The starting design is a nanobody modelled against a DUF1871 family protein from Roseateles sp., where it sits across a patch of helices and loops.

Target sequence: MNSGLHYDQALAIVGSAIQAWDPFGLAADGAPPDEYAQEVASIVARIPRCRSEAELAAAISGVFTESFESDTFTVANCSEPARRAYTGLVGAGLLQPA

Starting nanobody: QVQLVESGGGLVQAGGSLRLSCAASGRTFSIFYMGWFRQAPGKERESVAAIRWRGGSTHYADSVKGRFTISRDNSKNTVYLQMNSLKPEDTAVYYCAALAPPTDPPGGYYDYWGQGTQVTVSS

This is the structural model for those sequences.
């Protein structure tokens, strides 16, 4: 029961952070809010191994690097969405700070 | 470093169909998305449809959903726009565009544009 709710909650928090980041500016072009859903799901799957904002930035970086086969998604370049997602996940009790 | 060539435009009666093609060449591995845009006389250019280069997810403007389909032929680096049930308000110059990797996140933008192909839908 609670693990399914926690998963949906994590998807919403991470999804909101990735959508706000919108690295390709697609919202102005009419992209649906779930355009990055597969990346969001992959990031959420990595949350149990993340204990810091930096580790979450690395997870976002790894997922986007693999999805787009591009080295432009460095850990540093993913720090803003990581900060937003980390704050939300900690506030919801879905990620425990180290 | 990406070049785009559109084809397939023309004159068609309302209710008819056209298929636009956009052949991409050059550094196509750097493309993340391909899109179709259109501009009617005196109006701003608007997004019509886009396809994710790897993975193939698509999205559409509300005005064309259910009538237009964007697709890709991976073997030819070519993107298509199948336009069905055409209406006079679809009359515009249609442009193919490619979205390249961002140089500084956040952000990416359609950097590469074709010359456009005219679509005219008569009533």
């Amino acid at each position: 029961m609670n693990s399914g709710l926690h998963y949906d909650q994590a998807l919403a928090i991470v999804g909101s952070a990735i959508q706000a980041w919108d690295p390709f500016g697609l919202a102005a072009d009419g992209a649906p809010p779930d355009e990055y859903a597969q990346e969001v799901a992959s990031i959420v799957a990595r949350i149990p191994r993340c204990r810091s904002e930096a580790e979450l930035a690395a997870a976002i970086s790894g997922v986007f690097t693999e999805s787009f086969e591009s080295d432009t998604f460095t850990v540093a370049n993913c720090s803003e969405p990581a900060r937003r997602a980390y704050t939300g996940l900690v506030g919801a009790g879905l990620l425990q700070p180290a | 470093q990406v070049q785009l060539v559109e084809s397939g435009g023309g004159l068609v009666q309302a209710g008819g169909s056209l298929r636009l093609s956009c052949a991409a060449s050059g550094r196509t591995f750097s493309i993340f998305y391909m899109g179709w845009f259109r501009q009617a006389p005196g109006k701003e250019r608007e997004s019509v449809a886009a396809i994710r280069w790897r993975g193939g997810s698509t999205h559409y403007a509300d005005s064309v959903k259910g009538r237009f389909t964007i697709s890709r032929d991976n073997s030819k680096n070519t993107v298509y726009l199948q336009m069905n049930s055409l209406k006079p308000e679809d009359t515009a110059v249609y442009y193919c565009a490619a979205l390249a990797p961002p140089t500084d996140p956040p952000g990416g933008y359609y950097d590469y544009w074709g010359q456009g192909t005219q679509v005219t839908v008569s009533s």

Numbering runs sequentially along each chain, without an antibody scheme, and residues are the nanobody's unless marked as the target's. All structures and binding effects here are computed, not measured, and may be mistaken.

Phe32 and Tyr33 of CDR1 gather around target Phe24, together with Leu99 and Pro102 of CDR3. In CDR2, Arg52 and Arg54 form salt bridges with target Glu39 and Glu69, respectively. Further along CDR3, Pro105 meets target Asn77, Pro106 rests on target Trp21, and Gly107 shares a backbone hydrogen bond with target Pro23. Each mutant is built on and compared with the best design so far, called the reference.

## Mutant 1

Is F32R/L99I good or bad for binding?

Prediction: Good, and this becomes the reference. Arg32 keeps the phenylalanine's packing against target Phe24 and Phe68, gives up target Ser70, and adds hydrogen bonds to the backbone of target Phe68 and Glu69. Tyr33 also gains contact with target Phe68, while Ile99 lies against target Phe24 as leucine did. The new hydrogen bonds are a plausible cause, though neither mutation is tested alone.

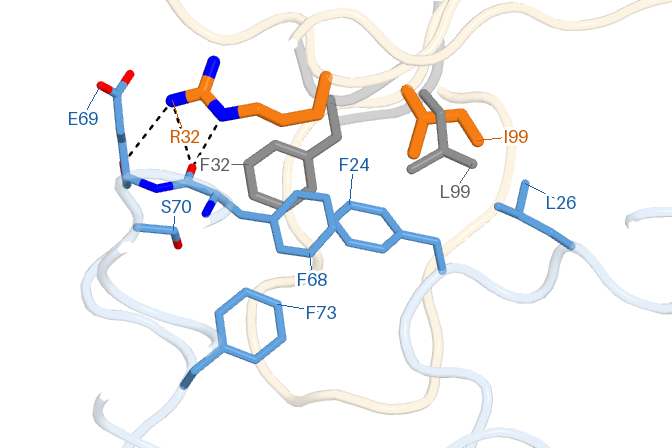
F32R/L99I near target Phe24, Phe68 and Glu69, with old side chains gray, new ones orange and target residues blue. Dashes in these pictures mark polar contacts in a single prediction; the text follows the consensus of the predictions, so the two can differ.

## Mutant 2

Where does R52V/A100T land relative to the reference?

Prediction: Below it, with no reliable binding geometry. Arg52 pairs with target Glu39 and leans on target Phe68, and a short, uncharged valine cannot supply that salt bridge. Ala100 in CDR3 only grazes target Phe24, making the lost arginine the likelier cause.

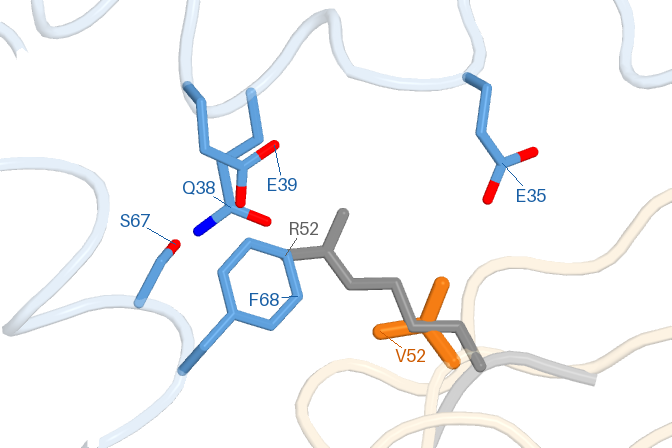
R52V near target Glu35, Glu39 and Phe68.

## Mutant 3

Does P101Y/P105E strengthen or weaken the complex?

Prediction: It weakens it greatly, leaving the nanobody's placement uncertain. In the reference, Pro101 lies against target Phe24 and Ser70, and Pro105 against target Trp21, Phe73 and Asn77. A bulky tyrosine and a charged glutamate may fit these largely aromatic surfaces poorly, and removing two prolines may loosen CDR3.

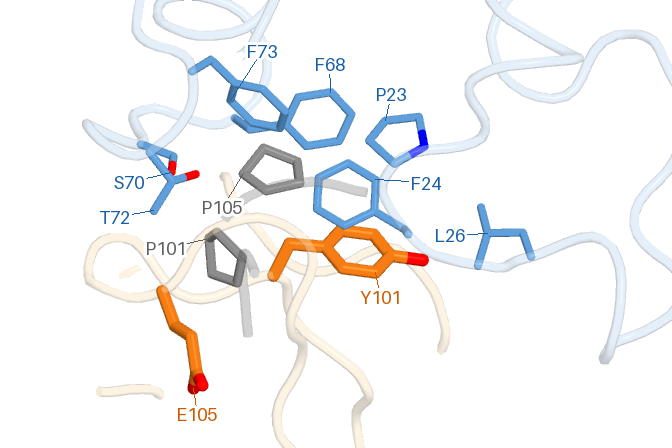
P101Y/P105E near target Phe24, Ser70 and Phe73.

## Mutant 4

What is P105V/G108E likely to do to binding?

Prediction: Diminish it sharply, and no dependable complex emerges. Valine is nonpolar but lacks the ring that Pro105 sets against target Trp21 and Phe73. Gly108 skims target Phe24 and Gly25, and glutamate there could crowd the loop or bring unwelcome charge to an acidic site. Either mutation could be responsible.

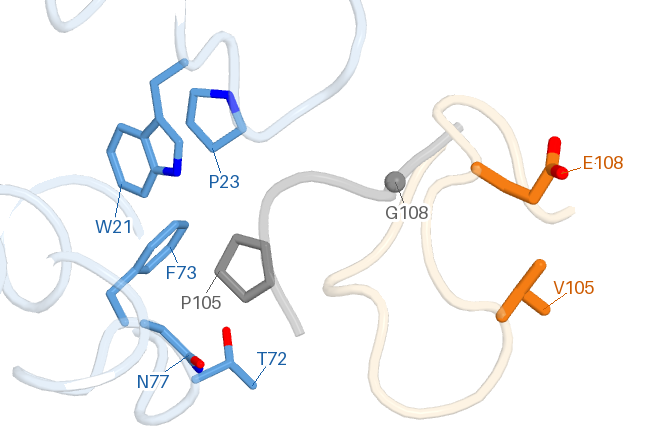
P105V/G108E laid onto the earlier design's pose, near target Trp21, Phe73 and Asn77.

## Mutant 5

How should R52P rank against the reference?

Prediction: Far below it, with no convincing fit. Proline can neither pair with target Glu39 nor match the arginine's reach toward target Phe68. This single mutation points to Arg52 as important, although proline may also distort the CDR2 backbone.

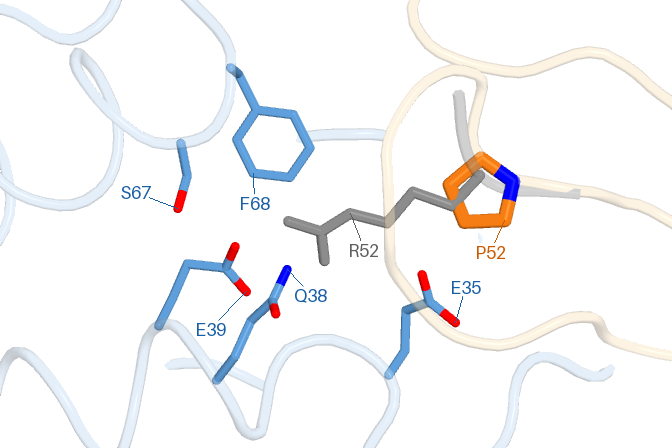
R52P superimposed on the earlier design's pose, near target Glu39 and Phe68.

## Mutant 6

Is Y109F/Y110W good or bad for binding?

Prediction: Very bad, and the mutant cannot be placed reliably. Phenylalanine lacks the hydroxyl of Tyr109, which hydrogen-bonds to target Asp29 in this reference. Its CDR3 neighbour Tyr110 just brushes target Leu26 and Asp29, where the larger tryptophan may not fit. The two effects cannot be separated.

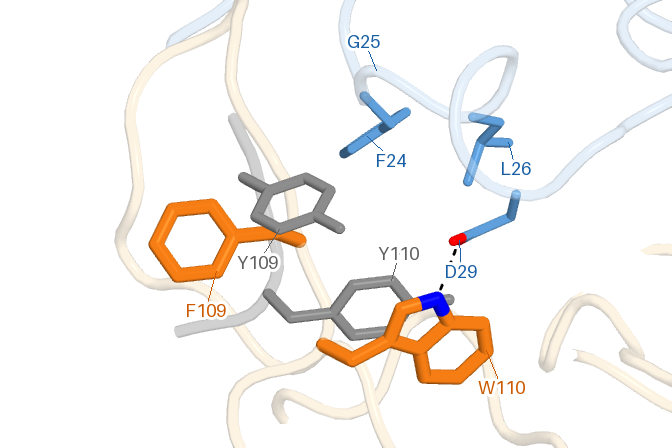
Y109F/Y110W near target Leu26 and Asp29.

## Mutant 7

Where does Y33R/P102N land relative to the reference?

Prediction: Far below it, without a settled binding mode. Tyr33 contacts target Phe24, Leu26 and Phe68 and hydrogen-bonds to target Glu35, a double role that flexible arginine may not fill. Pro102 presses on target Phe24 while its backbone bonds to target Thr72. Both mutations put more polar groups beside the same target ring.

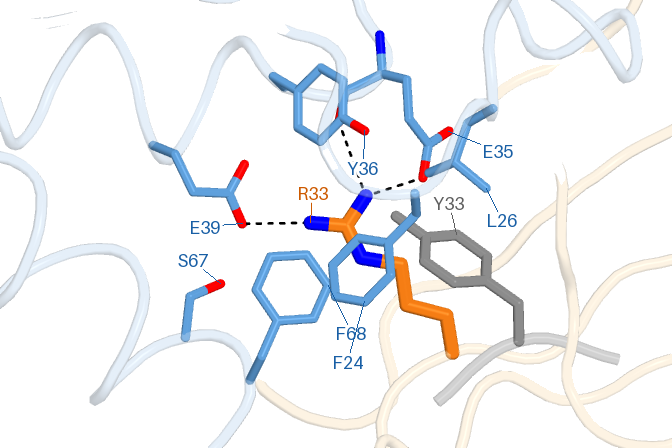
Y33R among target Phe24, Leu26, Glu35 and Phe68.

## Mutant 8

Does P102L strengthen or weaken the complex?

Prediction: It weakens it severely, and no trustworthy arrangement remains. Leucine is hydrophobic, so that property alone seems insufficient here. Proline's compact ring probably shapes the loop to meet target Phe24 and hydrogen-bond to target Thr72 at once.

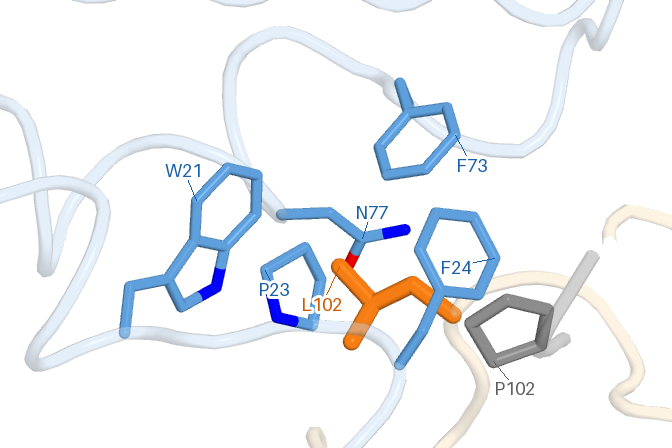
P102L near target Pro23, Phe24 and Phe73.

## Mutant 9

What is I99L/D104H likely to do to binding?

Prediction: Enhance it, and both mutations carry forward. Position 99 returns to its original leucine, still against target Phe24. In CDR3, His104 makes only glancing contact with target Asn77, as aspartate did. The contacts do not explain the gain, though shedding a negative charge near an acidic target may help.

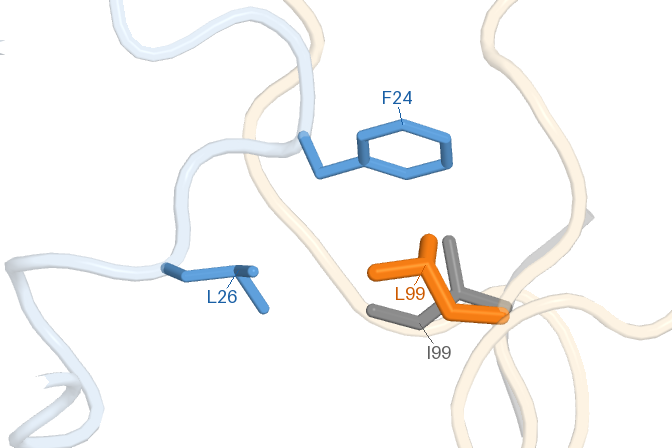
I99L beside target Phe24 and Leu26.

## Mutant 10

How should S57G/P106V rank against the reference?

Prediction: Far below it, with its position on the target unresolved. Ser57 in CDR2 lightly touches target Glu35, and glycine removes its hydroxyl. Pro106 nestles against target Trp21 and Pro23. Proline rings stack well on aromatic faces, so valine may be a poor substitute, but the glycine could also contribute.

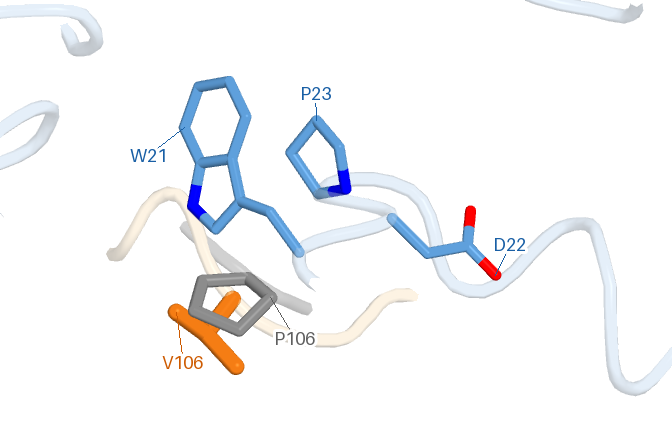
P106V beside target Trp21, Asp22 and Pro23.

## Mutant 11

Is P102N alone good or bad for binding?

Prediction: Very bad, with no credible complex even though Tyr33 is intact. Asparagine replaces the ring lying on target Phe24 and may unsettle the backbone bond to target Thr72. Since polar and nonpolar replacements both fare badly, proline's shape and rigidity appear to be what matter.

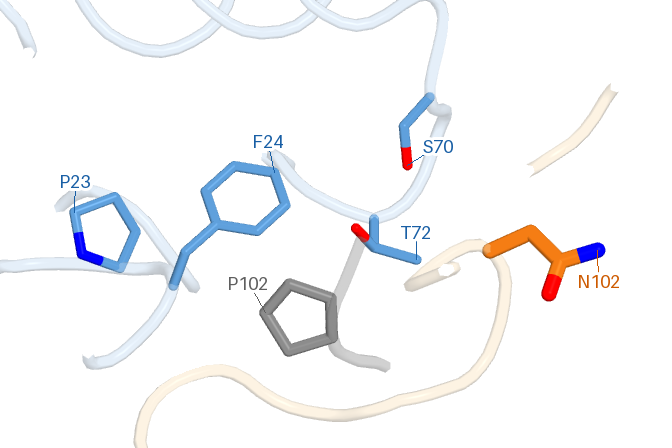
P102N laid onto the earlier design's pose, near target Phe24 and Thr72.

## Mutant 12

Where does R32K/R54L land relative to the reference?

Prediction: About on par, so the reference stays. Lys32 retains the packing on target Phe24 and Phe68 and the bond to the latter's backbone, but loses the bond to target Glu69. Leu54 trades the salt bridge with target Glu69 for packing against that residue and target Phe68. The added packing may offset the lost polar contacts.

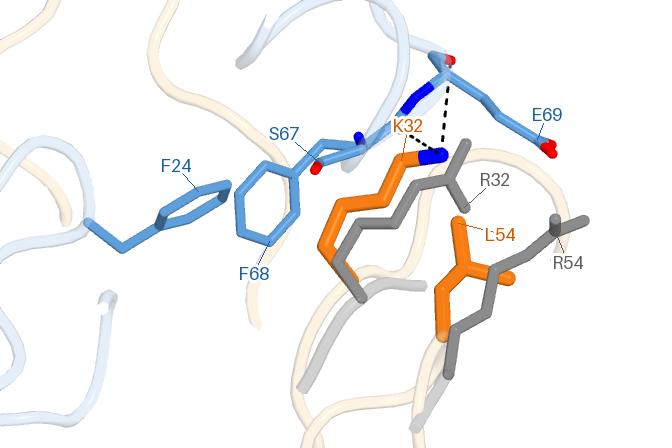
R32K/R54L near target Phe24, Phe68 and Glu69.

## Mutant 13

Does P101T/P106A strengthen or weaken the complex?

Prediction: It weakens it greatly, leaving no well-defined fit. Pro101 covers target Phe24 and Ser70, and Pro106 covers target Trp21 and Pro23. Neither replacement is bulky, so lost ring contacts or a floppier CDR3 seem likelier than crowding, though each mutation's share is unknown.

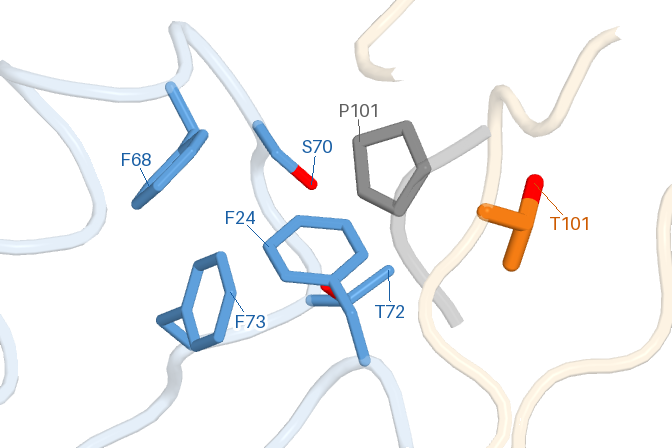
P101T near target Phe24, Phe68 and Ser70.

## Mutant 14

What is Y109D likely to do to binding?

Prediction: Enhance it, making this the new reference. By this stage Tyr109 no longer holds a steady contact with the target, and Asp109 makes none either. Contacts therefore leave the gain unexplained, and an indirect effect on CDR3 shape is only a possibility.

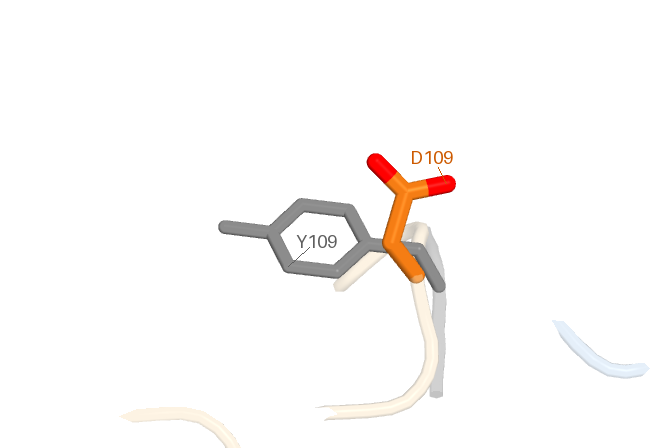
Y109D, with no target residue close enough to draw.

## Mutant 15

How should A100T/H104Q rank against the reference?

Prediction: Roughly level, and neither mutation is kept. Before and after, position 100 only grazes target Phe24 and position 104 only grazes target Asn77. The apparent tolerance of threonine supports the suspicion that R52V drove the loss in R52V/A100T.

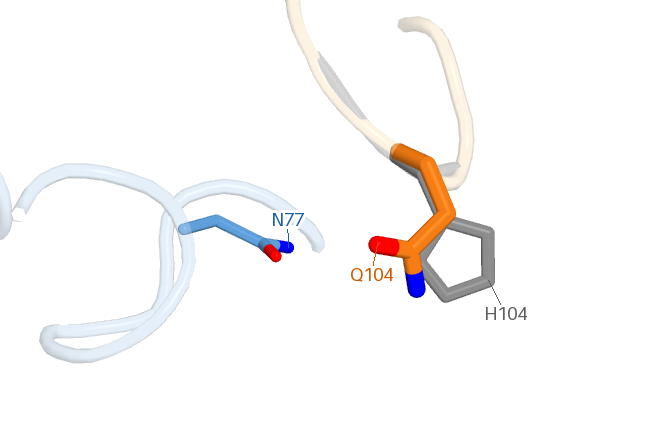
H104Q beside target Asn77.

## Mutant 16

Is R52T/P106L good or bad for binding?

Prediction: Very bad, with no reliable placement. Threonine cannot replace Arg52's salt bridge to target Glu39, and leucine removes the proline ring from target Trp21 and Pro23. Either loss might suffice, as every mutant altering either position falls behind.

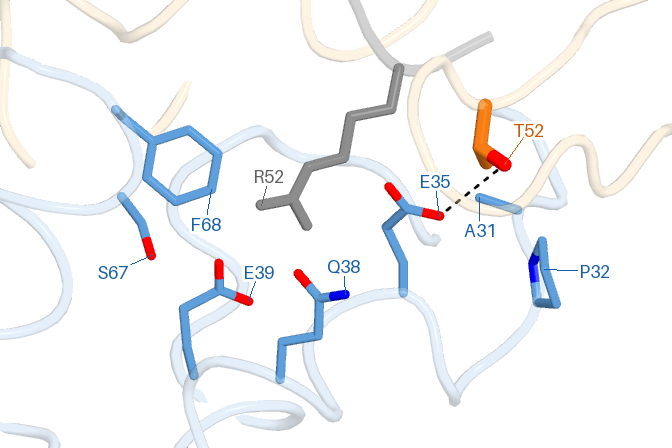
R52T near target Glu35, Glu39 and Phe68.

## Mutant 17

Where does T103S land relative to the reference?

Prediction: About on par, so Thr103 stays. Both side chains sit at the fringe of target Thr72 and Asn77. Serine keeps the hydroxyl and drops a methyl group that apparently contributes little at this CDR3 position.

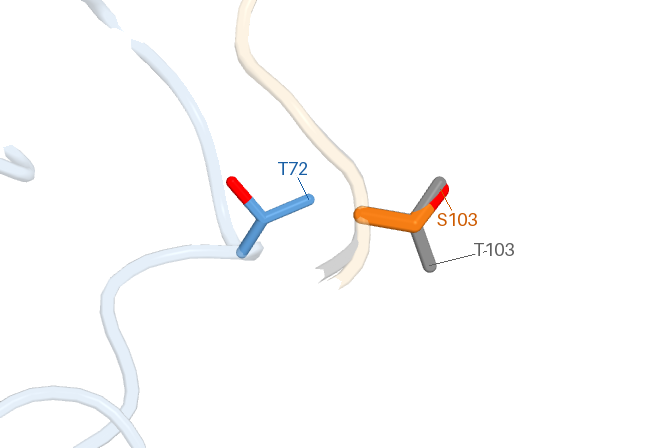
T103S beside target Thr72.

## Mutant 18

Does L99Y strengthen or weaken the complex?

Prediction: It weakens it severely, and the binding geometry becomes uncertain. Leucine and isoleucine have each rested against target Phe24 in improved designs. Tyrosine is longer, stiffer and tipped with a hydroxyl, and probably overfills a space suited to an aliphatic side chain.

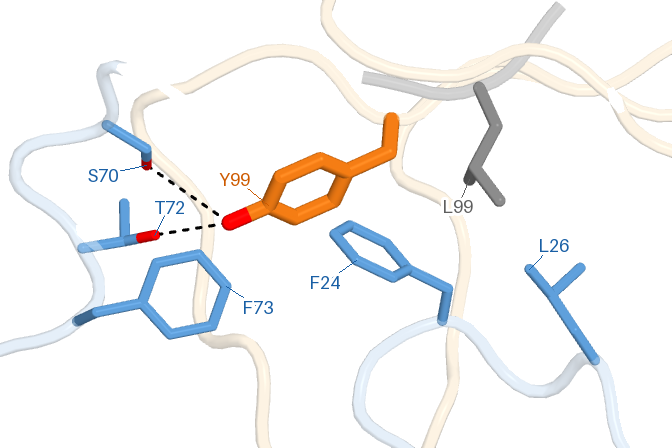
L99Y near target Phe24 and Leu26.

## Mutant 19

What is L99I/Y110H likely to do to binding?

Prediction: Diminish it sharply. Ile99 now merely brushes target Phe24, Leu26 and Asp29, and His110 loses the tyrosine's light contact with the last two. Ser57 loses a hydrogen bond to target Glu35, and His59 leaves target Gly30. Meanwhile Arg52 gains a bond to the backbone of target Glu35, and Arg54 gains packing on target Glu69, suggesting a shifted interface. Isoleucine was tolerated earlier, so suspicion falls on Y110H or the combination.

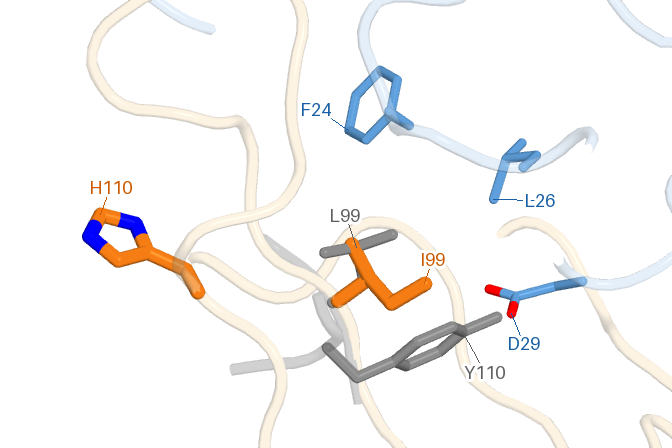
L99I/Y110H near target Phe24, Leu26 and Asp29.

## The overall best

The best design is mutant 14, which carries F32R/D104H/Y109D relative to the start. It is predicted to bind far better than the starting nanobody, with a confidently modelled interface.

Final sequence: QVQLVESGGGLVQAGGSLRLSCAASGRTFSIRYMGWFRQAPGKERESVAAIRWRGGSTHYADSVKGRFTISRDNSKNTVYLQMNSLKPEDTAVYYCAALAPPTHPPGGDYDYWGQGTQVTVSS

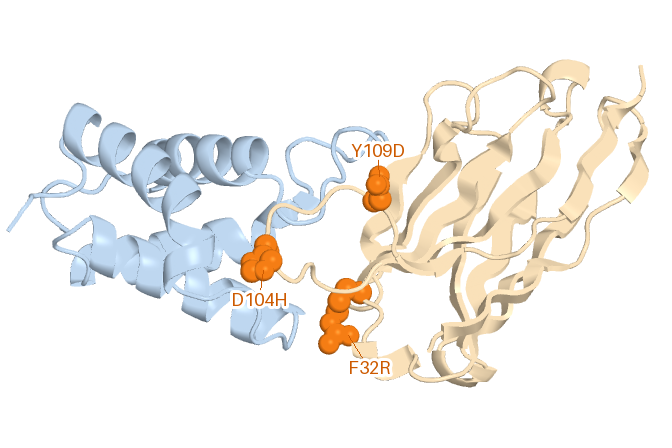
The whole final complex, with the target pale blue, the nanobody pale orange and the F32R/D104H/Y109D side chains as orange spheres.

## What does this target want from a binder?

The predictions favor enclosing target Phe24 with Tyr33, a medium aliphatic residue at 99, Pro101 and Pro102. At 32 they favor a long, basic side chain that both packs and hydrogen-bonds to the backbone around target Phe68. Pro105 and Pro106 cover target Trp21 and Pro23, beside the backbone bond from Gly107. On the acidic side, Arg52 pairs with target Glu39, while Tyr33 and Ser57 hydrogen-bond to target Glu35.

Positions 54, 100, 103 and 104 appear more forgiving, and aspartate is favored over tyrosine at 109 for reasons the contacts do not reveal. The predictions argue against replacing Arg52, putting a large aromatic residue at 99, or exchanging the CDR3 prolines, most clearly Pro102. Tyr33, Gly108 and Tyr110 also seem best left alone, although that evidence comes only from paired mutations.